Designing a helical minibinder against an AraC-like DNA-binding protein

A protein surface built largely from helices poses a problem of mixed chemistry. On this target, an AraC-like DNA-binding protein from Advenella incenata, nonpolar side chains lie among polar and charged ones. A binder has to cover the former, leave the latter access to water or a partner, and find room for its own side chains. The structures and outcomes that follow are all in silico predictions, based on how a model rates the interface, and none has been measured.

The target sequence is: MFRSGSEADADSTGFTNGVNPSDHCLAGRVPNKQRQARHKLYTDITLWLYLNFGEASLTGTKVAQQFHISVRTLHKLFHEFNDSATFASFLNDIRMRNARNMLRDSLLGHLSVGDIGWLCGFSDSAHFGKVFKKYHSITPGQMRNRAHGDDEPEASC

The starting binder, 80 residues folded into two helices, is: QKLIEALKERLKKLKKEAKKIFKKIDEIFEILMEIDDDEDDEKIEKLEKELEVLLEKLFDLKSQYNILIKILAKEAEKQQ

The two are predicted to dock like this:
Amino acid sequence: MFRSGSEADADSTGFTNGVNPSDHCLAGRVPNKQRQARHKLYTDITLWLYLNFGEASLTGTKVAQQFHISVRTLHKLFHEFNDSATFASFLNDIRMRNARNMLRDSLLGHLSVGDIGWLCGFSDSAHFGKVFKKYHSITPGQMRNRAHGDDEPEASC
Amino acid sequence: QKLIEALKERLKKLKKEAKKIFKKIDEIFEILMEIDDDEDDEKIEKLEKELEVLLEKLFDLKSQYNILIKILAKEAEKQQ
Repeated sequence: MFRSGSEADADSTGFTNGVNPSDHCLAGRVPNKQRQARHKLYTDITLWLYLNFGEASLTGTKVAQQFHISVRTLHKLFHEFNDSATFASFLNDIRMRNARNMLRDSLLGHLSVGDIGWLCGFSDSAHFGKVFKKYHSITPGQMRNRAHGDDEPEASC
Repeated sequence: QKLIEALKERLKKLKKEAKKIFKKIDEIFEILMEIDDDEDDEKIEKLEKELEVLLEKLFDLKSQYNILIKILAKEAEKQQ
């Protein structure tokens, strides 16, 4: 179990918490500092997703709760820093890239396609297969066969 | 049995490597926290890019570690 130090240090400071909005004409507003704080929060969230993508019940609500923000704030962060992706599509991208890597990894060649799906957060191997084929254009089995059967005659014979 | 031993050994190596990368990440964050926002944009951008590379390496190690832990749990279940 890894304990993230960023939750204790970076998230709690939020930096923007030190700004008192008692005066609308505050000369102390620092747009770059506020954006930096939001950017760091976005980065911490995406890092956390990379570390926890294997959880099957991972939702925007649960992630927002983890970071002590609203779901609306979570969606705004993605809109600001990764406009081409939603929370859901970003998570799916992580899962599909890791599934591909596991299918190609010789240390993991003993694992079934279903096992790899489970490790990537899928409780239903048929569903995993459909999502994988949609994303990678081939089945998980085909991906594995290409990686293990890709015996190129590199020797000049 | 031999698979379990290989997995445990790889977990140990991954944890050791992750510690090294985390130490480098901490050093970069300390430098970034000392730099004023409008003082040196080029230095900040260079450090942020280096941080991104190190974070991706740490991601790979953590992902592999988490995967191997789940695999070990499955293997222990089979032996019960």

Each mutant is made from the working design, the best binder up to that point, and compared with it. At the outset, the model cannot place the binder on the target with any confidence.

We begin with E48Y, which exchanges an acid in the binder's second helix for an aromatic ring. Glu48 has no contacts we can trust, since the starting placement is uncertain. The result is a predicted loss, and the change is dropped. The mutant's position is also unresolved, so there is no structural explanation to offer.

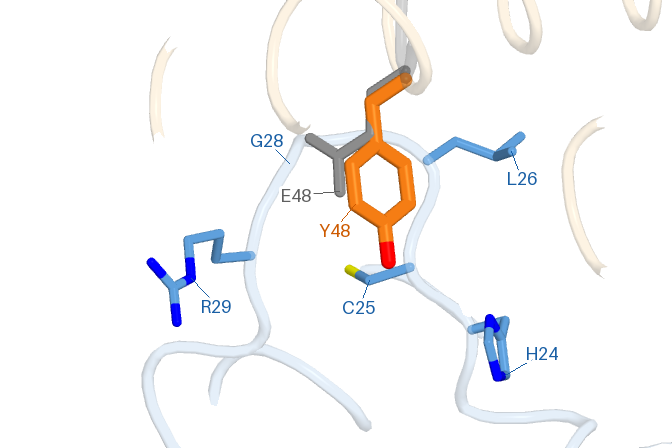
E48Y near target His24, Cys25, Leu26 and Arg29, with the old binder laid onto the new pose; in the close-ups, the old side chain is gray, the new one orange and target residues blue. Each close-up shows one of several predicted models, with close polar atoms joined by dashes; the text goes by what most predictions agree on, which may be fewer bonds.

F59L/E75D shortens two side chains of the second helix, neither of which has an established partner on the target. This pair gives a predicted loss and is set aside. The binder still finds no definite position, and we cannot say which change is responsible.

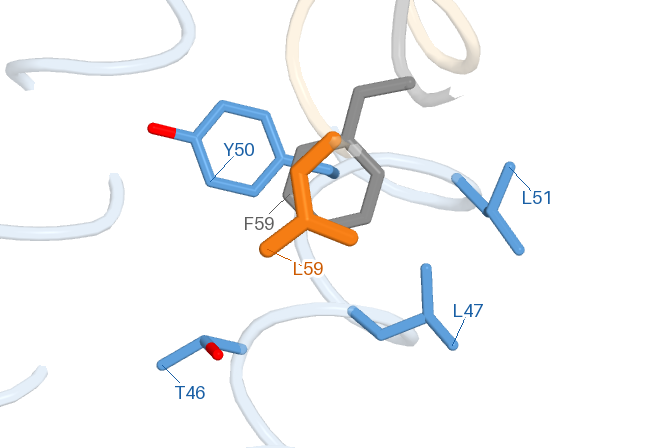
The F59L change, with target Thr46, Leu47, Tyr50 and Leu51.

F59K/K62L puts a charge in place of a ring and, one helical turn later, a hydrocarbon in place of a charge. Neither old residue has reliable contacts. The outcome is a large predicted gain, and this becomes the working design. The binder now has a defined position, with its Lys59 against target Tyr50 and its Leu62 among target Leu47, Tyr50 and Leu51. Leucine plausibly suits that oily patch better than lysine, whose charge is costly to bury, but the changes come together and neither can take sole credit.

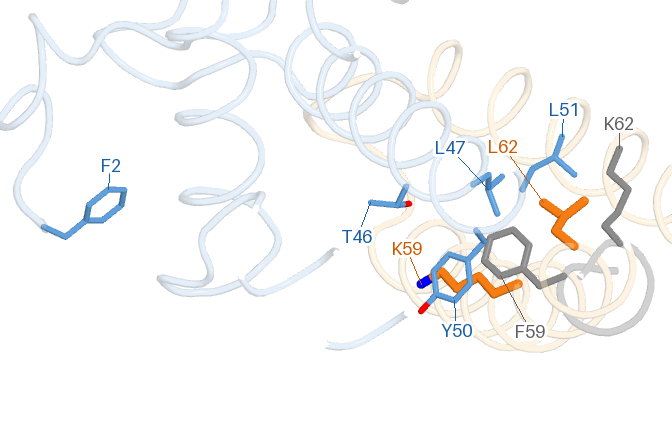
F59K/K62L, with target Thr46, Leu47, Tyr50 and Leu51.

I67T alters a second-helix isoleucine that rests against target Phe53, Asn98 and Met102. The mutant shows a predicted loss, so isoleucine stays. Threonine reaches only Met102. It is branched like isoleucine but smaller and more polar, which probably makes it a poorer cover for this largely nonpolar spot.

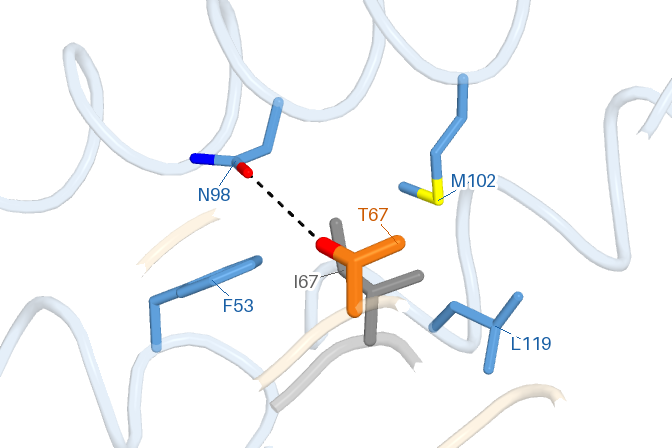
I67T, with target Phe53, Asn98, Met102 and Leu119.

In K59Y, the binder lysine lying along target Tyr50 becomes a tyrosine. A predicted gain follows, and the change joins the working design. The new ring keeps the Tyr50 contact and extends to target Thr46 and Leu47, with a hydrogen bond to Thr46. Tyrosine seems to fit because it offers a broad face to the nonpolar groups and a hydroxyl to the polar one. The starting design had a ring here too, but with lysine at binder position 62, so it is no clean test of phenylalanine.

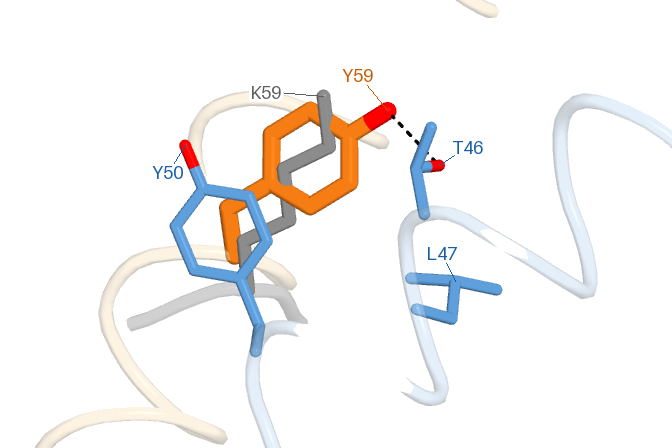
K59Y, with target Thr46, Leu47 and Tyr50.

I44L swaps isomers early in the second helix, where the binder's isoleucine only grazes target Asn32, Arg35 and Gln36. The prediction is essentially unchanged, and the working design keeps Ile44. Leucine brushes Arg35 and Gln36 just as lightly, so the shape of the side chain appears to matter little at this polar edge.

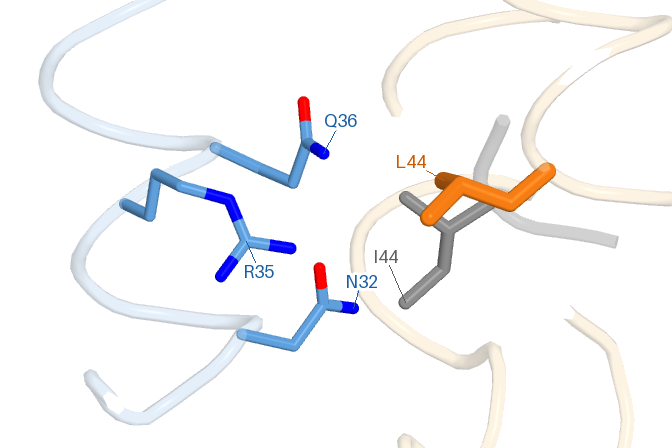
I44L, with target Asn32, Arg35 and Gln36.

L32I makes the reverse swap near the end of the first helix. Binder Leu32 leans on target Gln36, and its backbone forms a hydrogen bond with target Asn32. Here we see a predicted loss, and leucine is retained. Isoleucine still meets Gln36, but the bond to Asn32 disappears, as does another to the same target residue from the backbone of binder Ile35. Branching close to the main chain may shift the helix end and the adjoining loop out of position.

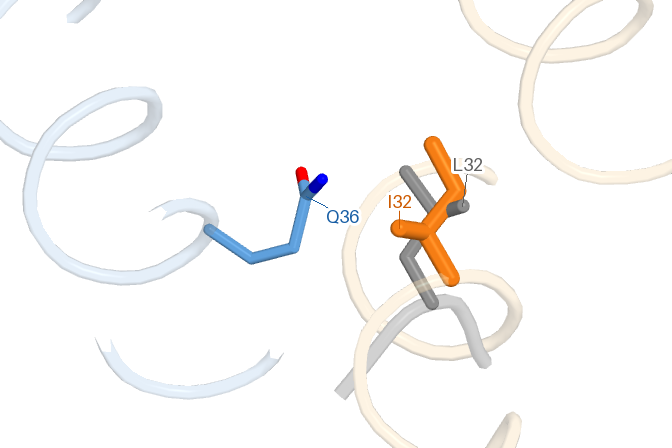
L32I, with target Gln36.

S63G removes a side chain from the middle of the second helix. The binder's serine touches target Phe53 and hydrogen-bonds to target Asn98. This brings a predicted gain, and Gly63 is carried forward. Glycine makes only faint contact with target Tyr50, Phe53 and Asn98. Since a hydrogen bond is given up and glycine usually destabilizes helices, the contacts alone do not explain the result. One possibility is that space is tight, and removing the side chain lets the helix sit more comfortably.

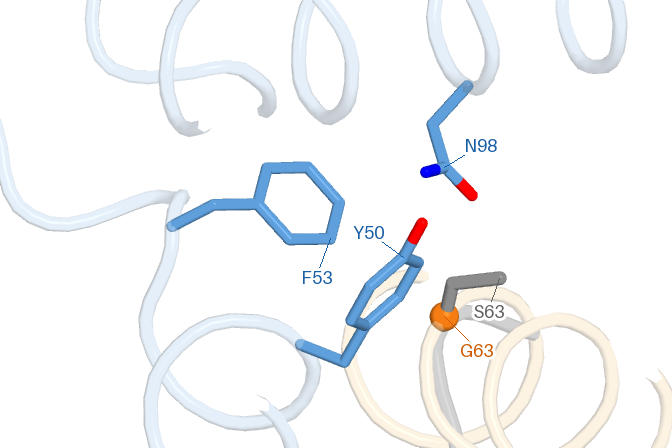
S63G, with target Tyr50, Phe53 and Asn98.

L55F enlarges a second-helix leucine that lies against target Thr43 and Leu47. The model returns a large predicted loss, and the change is discarded. Phenylalanine touches the same residues, while binder Phe29, on the other helix, loses its contact with Thr43. The ring likely crowds a space that leucine already fills, disturbing its neighbor without reaching anything new.

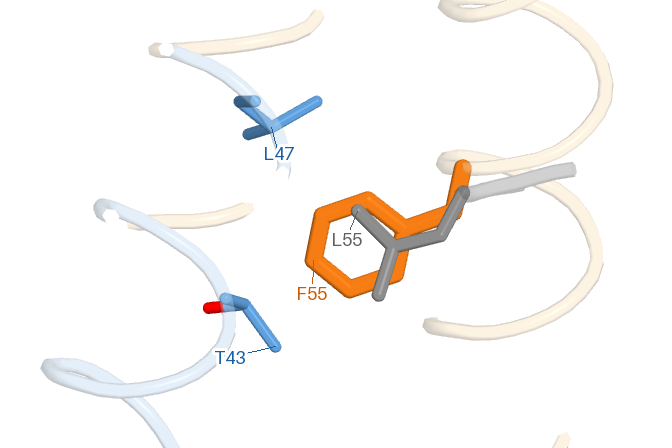
L55F, with target Thr43 and Leu47.

R10H changes a first-helix arginine that forms a salt bridge with target Asp105 and lies along target Leu107. A large predicted loss results, so arginine remains. Histidine holds no lasting contact with the target. Binder Leu3 also leaves Leu107 and binder Glu75 loses its hydrogen bond to target His110, although binder Asp37 picks up a contact with target Asn32 at the far end. Shorter and mostly uncharged, histidine probably cannot secure this target loop as arginine does.

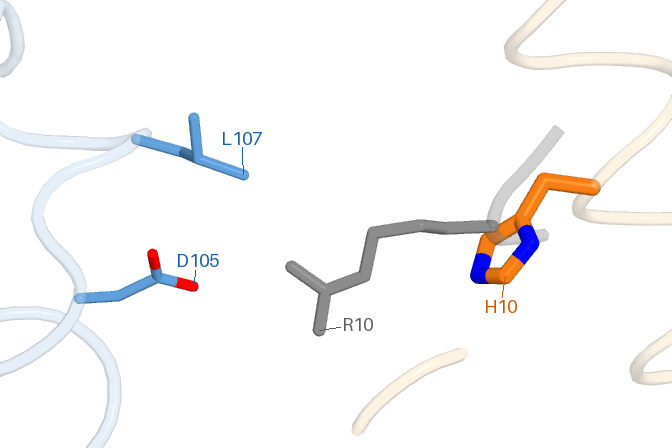
R10H, with target Asp105 and Leu107.

K70R keeps the positive charge of a second-helix lysine that rests on target Leu119. The predicted outcome is neutral, and the change is not adopted. Arginine hydrogen-bonds to the backbone of target Gly54 and Leu119 and lies against both, as well as target Trp118. Elsewhere, binder Leu7 meets target Leu107, while the bond from binder Glu75 to target His110 is lost. These effects may offset each other, and a richer set of contacts need not mean stronger predicted binding.

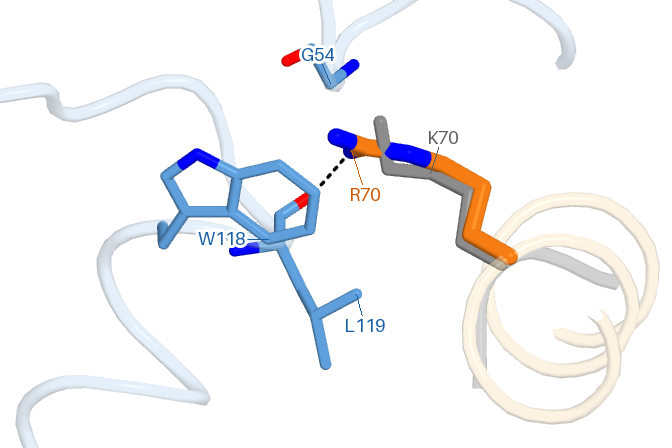
K70R, with target Gly54, Trp118 and Leu119.

K74R makes the same substitution a turn further on, where the binder's lysine forms a salt bridge with target Asp115. There is no appreciable predicted gain or loss, and Lys74 stays. Arginine preserves the bridge, though binder Glu75 again lets go of target His110. Either long, positive side chain seems able to serve this aspartate.

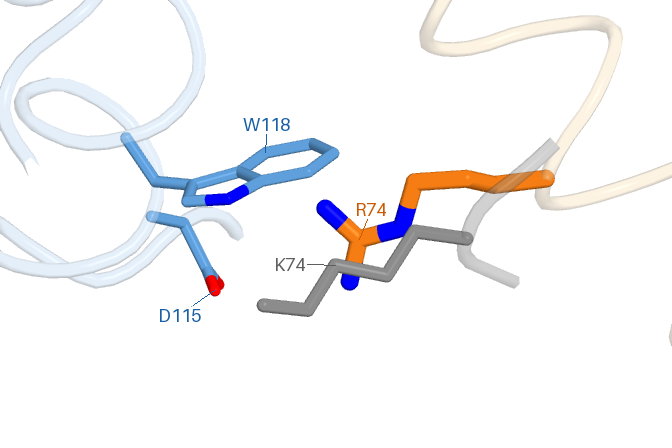
K74R, with target Asp115 and Trp118.

I71V trims a carbon from a binder isoleucine in contact with target Leu108, Leu111 and Leu119. The mutant comes out level in the prediction, leaving the working design as it is. Valine reaches only Leu108, while binder Leu7 gains a contact with target Leu107. That may compensate, or full coverage of these leucines may simply be unnecessary.

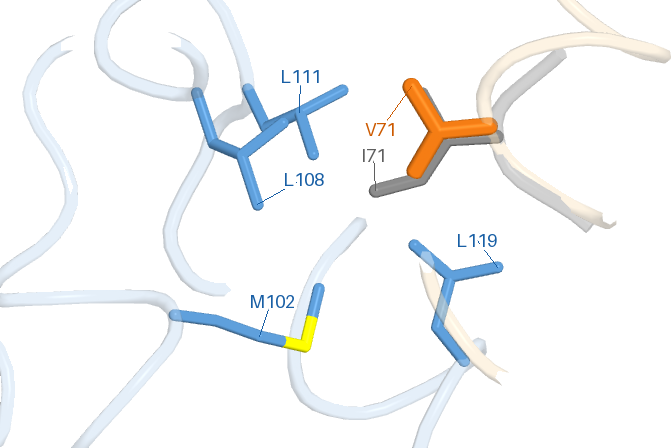
I71V, with target Met102, Leu108, Leu111 and Leu119.

F29N puts a small amide in place of a first-helix ring that spans target His39, Lys40 and Thr43. It produces a predicted loss and is not kept. Asparagine makes no persistent contact with the target. Binder Met33 comes away from target Lys40 and binder Asn66 from target Phe53, although binder Asp37 gains contact with target Asn32. Polar target residues also have carbon surfaces, such as the stem of a lysine, and a broad ring probably covers these where asparagine falls short.

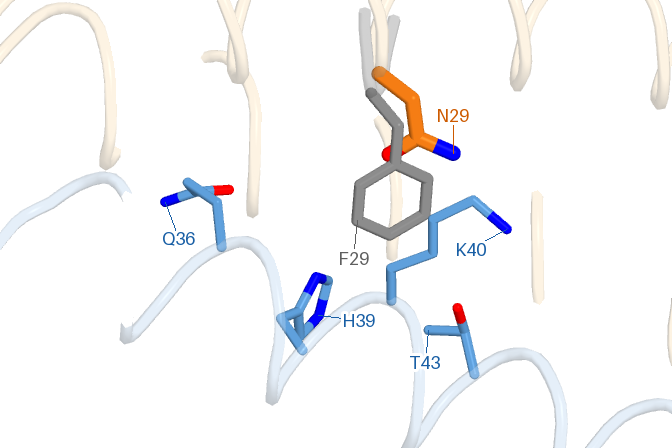
F29N, with target Gln36, His39, Lys40 and Thr43.

G63N adds an amide side chain where the binder's glycine lightly skims target Tyr50, Phe53 and Asn98. This is a large predicted loss, and glycine holds its place. Asparagine presses against Tyr50 and Asn98 and hydrogen-bonds to the latter, but binder Leu3 parts from target His110 and binder Ile71 from target Leu119. Glycine, serine and asparagine thus fare worse in order of increasing size, even though the larger two both bond to Asn98. This suggests that a side chain here wedges the helix away from the target.

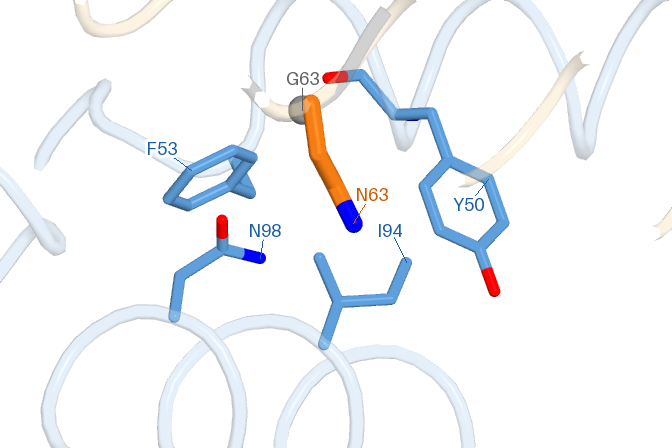
G63N, with target Tyr50, Phe53, Ile94 and Asn98.

F22L/N66K changes both helices. Binder Phe22 has no regular partner on the target, whereas binder Asn66 touches target Leu51 and Phe53 and hydrogen-bonds to the backbone of Leu51. Together the changes give a predicted loss, and neither is taken up. Leu22 just reaches target Leu47, and Lys66 keeps only a contact with Leu51, without the hydrogen bond. Binder Lys74 and Glu75 also lose their links to target Asp115 and His110. The missing amide is a reasonable suspect, but position 22 could matter too, perhaps through the binder's own fold.

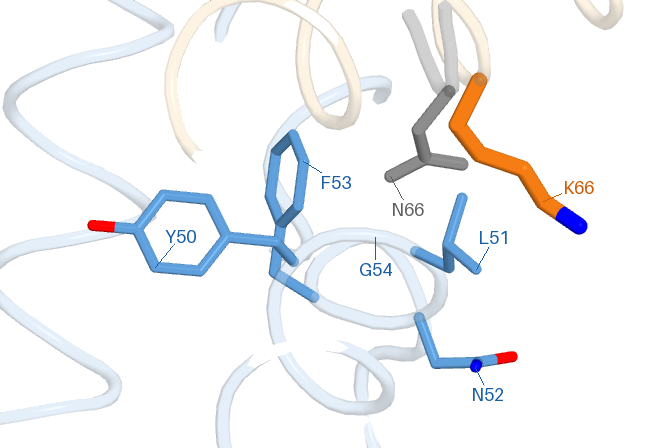
The N66K change, with target Tyr50, Leu51, Asn52 and Phe53.

E48W/Y59N replaces two hydrogen-bonding residues of the binder. Glu48 bonds to target Gln36, and Tyr59 bonds to target Thr46 while covering it, Leu47 and Tyr50. The pair leads to a large predicted loss and is rejected. Trp48 lies against target Gln36 and His39, Asn59 touches only Tyr50, and both hydrogen bonds are gone. Binder Leu32 and Asp37 lose their bonds to target Asn32, and Asp37 leaves target Pro31, though the backbone of binder Met33 finds target Lys33. Bulk near the binder's loop and reduced coverage at position 59 could each contribute, and this mutant cannot separate them.

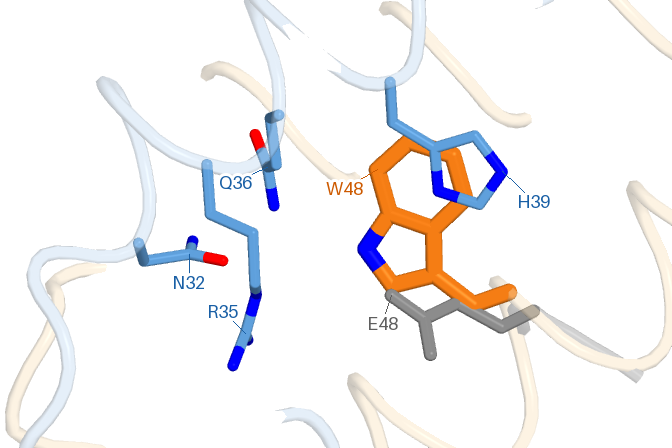
The E48W change, with target Asn32, Arg35, Gln36 and His39.

F29V/I67E alters the binder ring that lies on target His39, Lys40 and Thr43, along with the isoleucine that now meets target Phe53, Met102 and Leu119. The predicted loss is large, and both original residues stay. The model can no longer settle on a position for the binder. Shrinking the ring and placing a charge against nonpolar groups are both plausible causes, consistent with the earlier single changes at these positions.

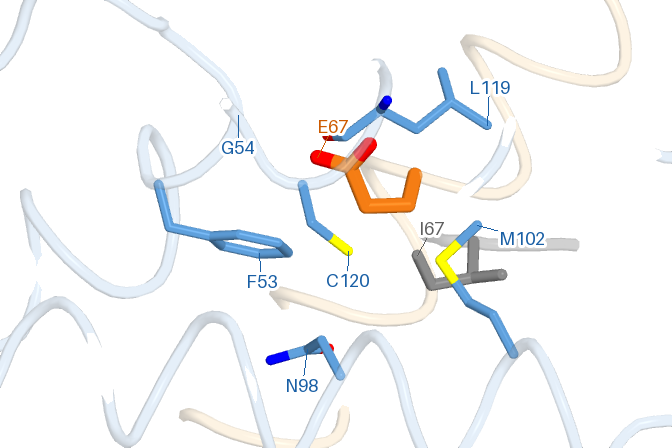
The I67E change, with target Phe53, Asn98, Met102 and Leu119.

F22I/I44L exchanges nonpolar residues on both helices. Binder Phe22 makes no consistent target contact, and binder Ile44 in the current working design sits against target Asn32. Predicted binding hardly moves, and the pair is not carried forward. Ile22 touches Met1 at the very start of the target chain, while Leu44 grazes target Asn32 and Gln36. As I44L alone was also neutral, both positions appear to tolerate these conservative swaps.

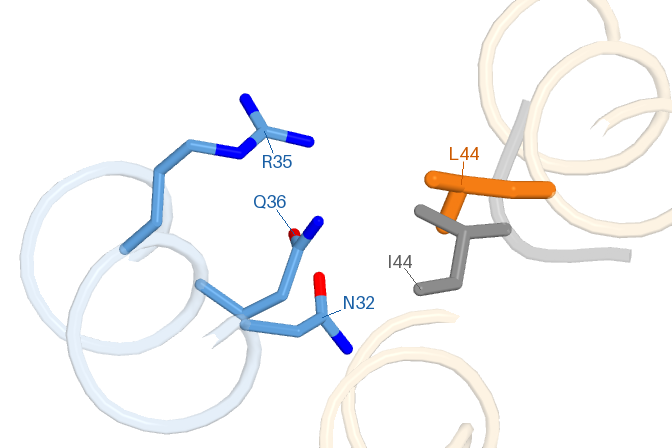
The I44L change, with target Asn32, Arg35 and Gln36.

The best design overall is the working design that carries F59Y/K62L/S63G relative to the start. It represents a large predicted gain, and its interface is modelled with confidence.

Its sequence is: QKLIEALKERLKKLKKEAKKIFKKIDEIFEILMEIDDDEDDEKIEKLEKELEVLLEKLYDLLGQYNILIKILAKEAEKQQ

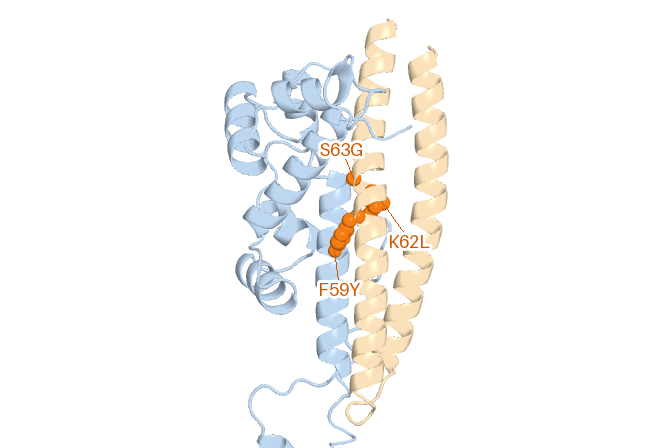
The final complex, with the target in pale blue, the binder in pale orange and the side chains that differ from the start as orange spheres.

For this target, the predictions favor a binder helix laid closely along the patch running from target Thr43 to Phe53. Binder leucines at 55, 58 and 62 gather around target Leu47, and binder Tyr59 adds a ring against target Tyr50 and a hydrogen bond to target Thr46. Binder position 63 does best with glycine. Position 67 favors a nonpolar side chain such as isoleucine against target Phe53, Met102 and Leu119, and position 29 a broad ring over target His39, Lys40 and Thr43.

Around this center, the predictions favor binder Arg10 paired with target Asp105, and binder Leu32, with which the backbone bonds to target Asn32 are preserved. Binder Asn66 and Glu48 supply hydrogen bonds to the target's Leu51 backbone and Gln36, though neither is tested alone in a well-placed binder. There is more freedom at binder positions 70 and 74, which accept lysine or arginine, at 71, which accepts valine, and at 44, which accepts leucine.

The things to avoid in the binder, by these predictions, are added bulk at 55 or 63, a small polar residue at 29 or 67, branching near the backbone at 32, and loss of the long positive side chain at 10. A new contact or hydrogen bond appears worthwhile only when the rest of the interface can stay in place around it.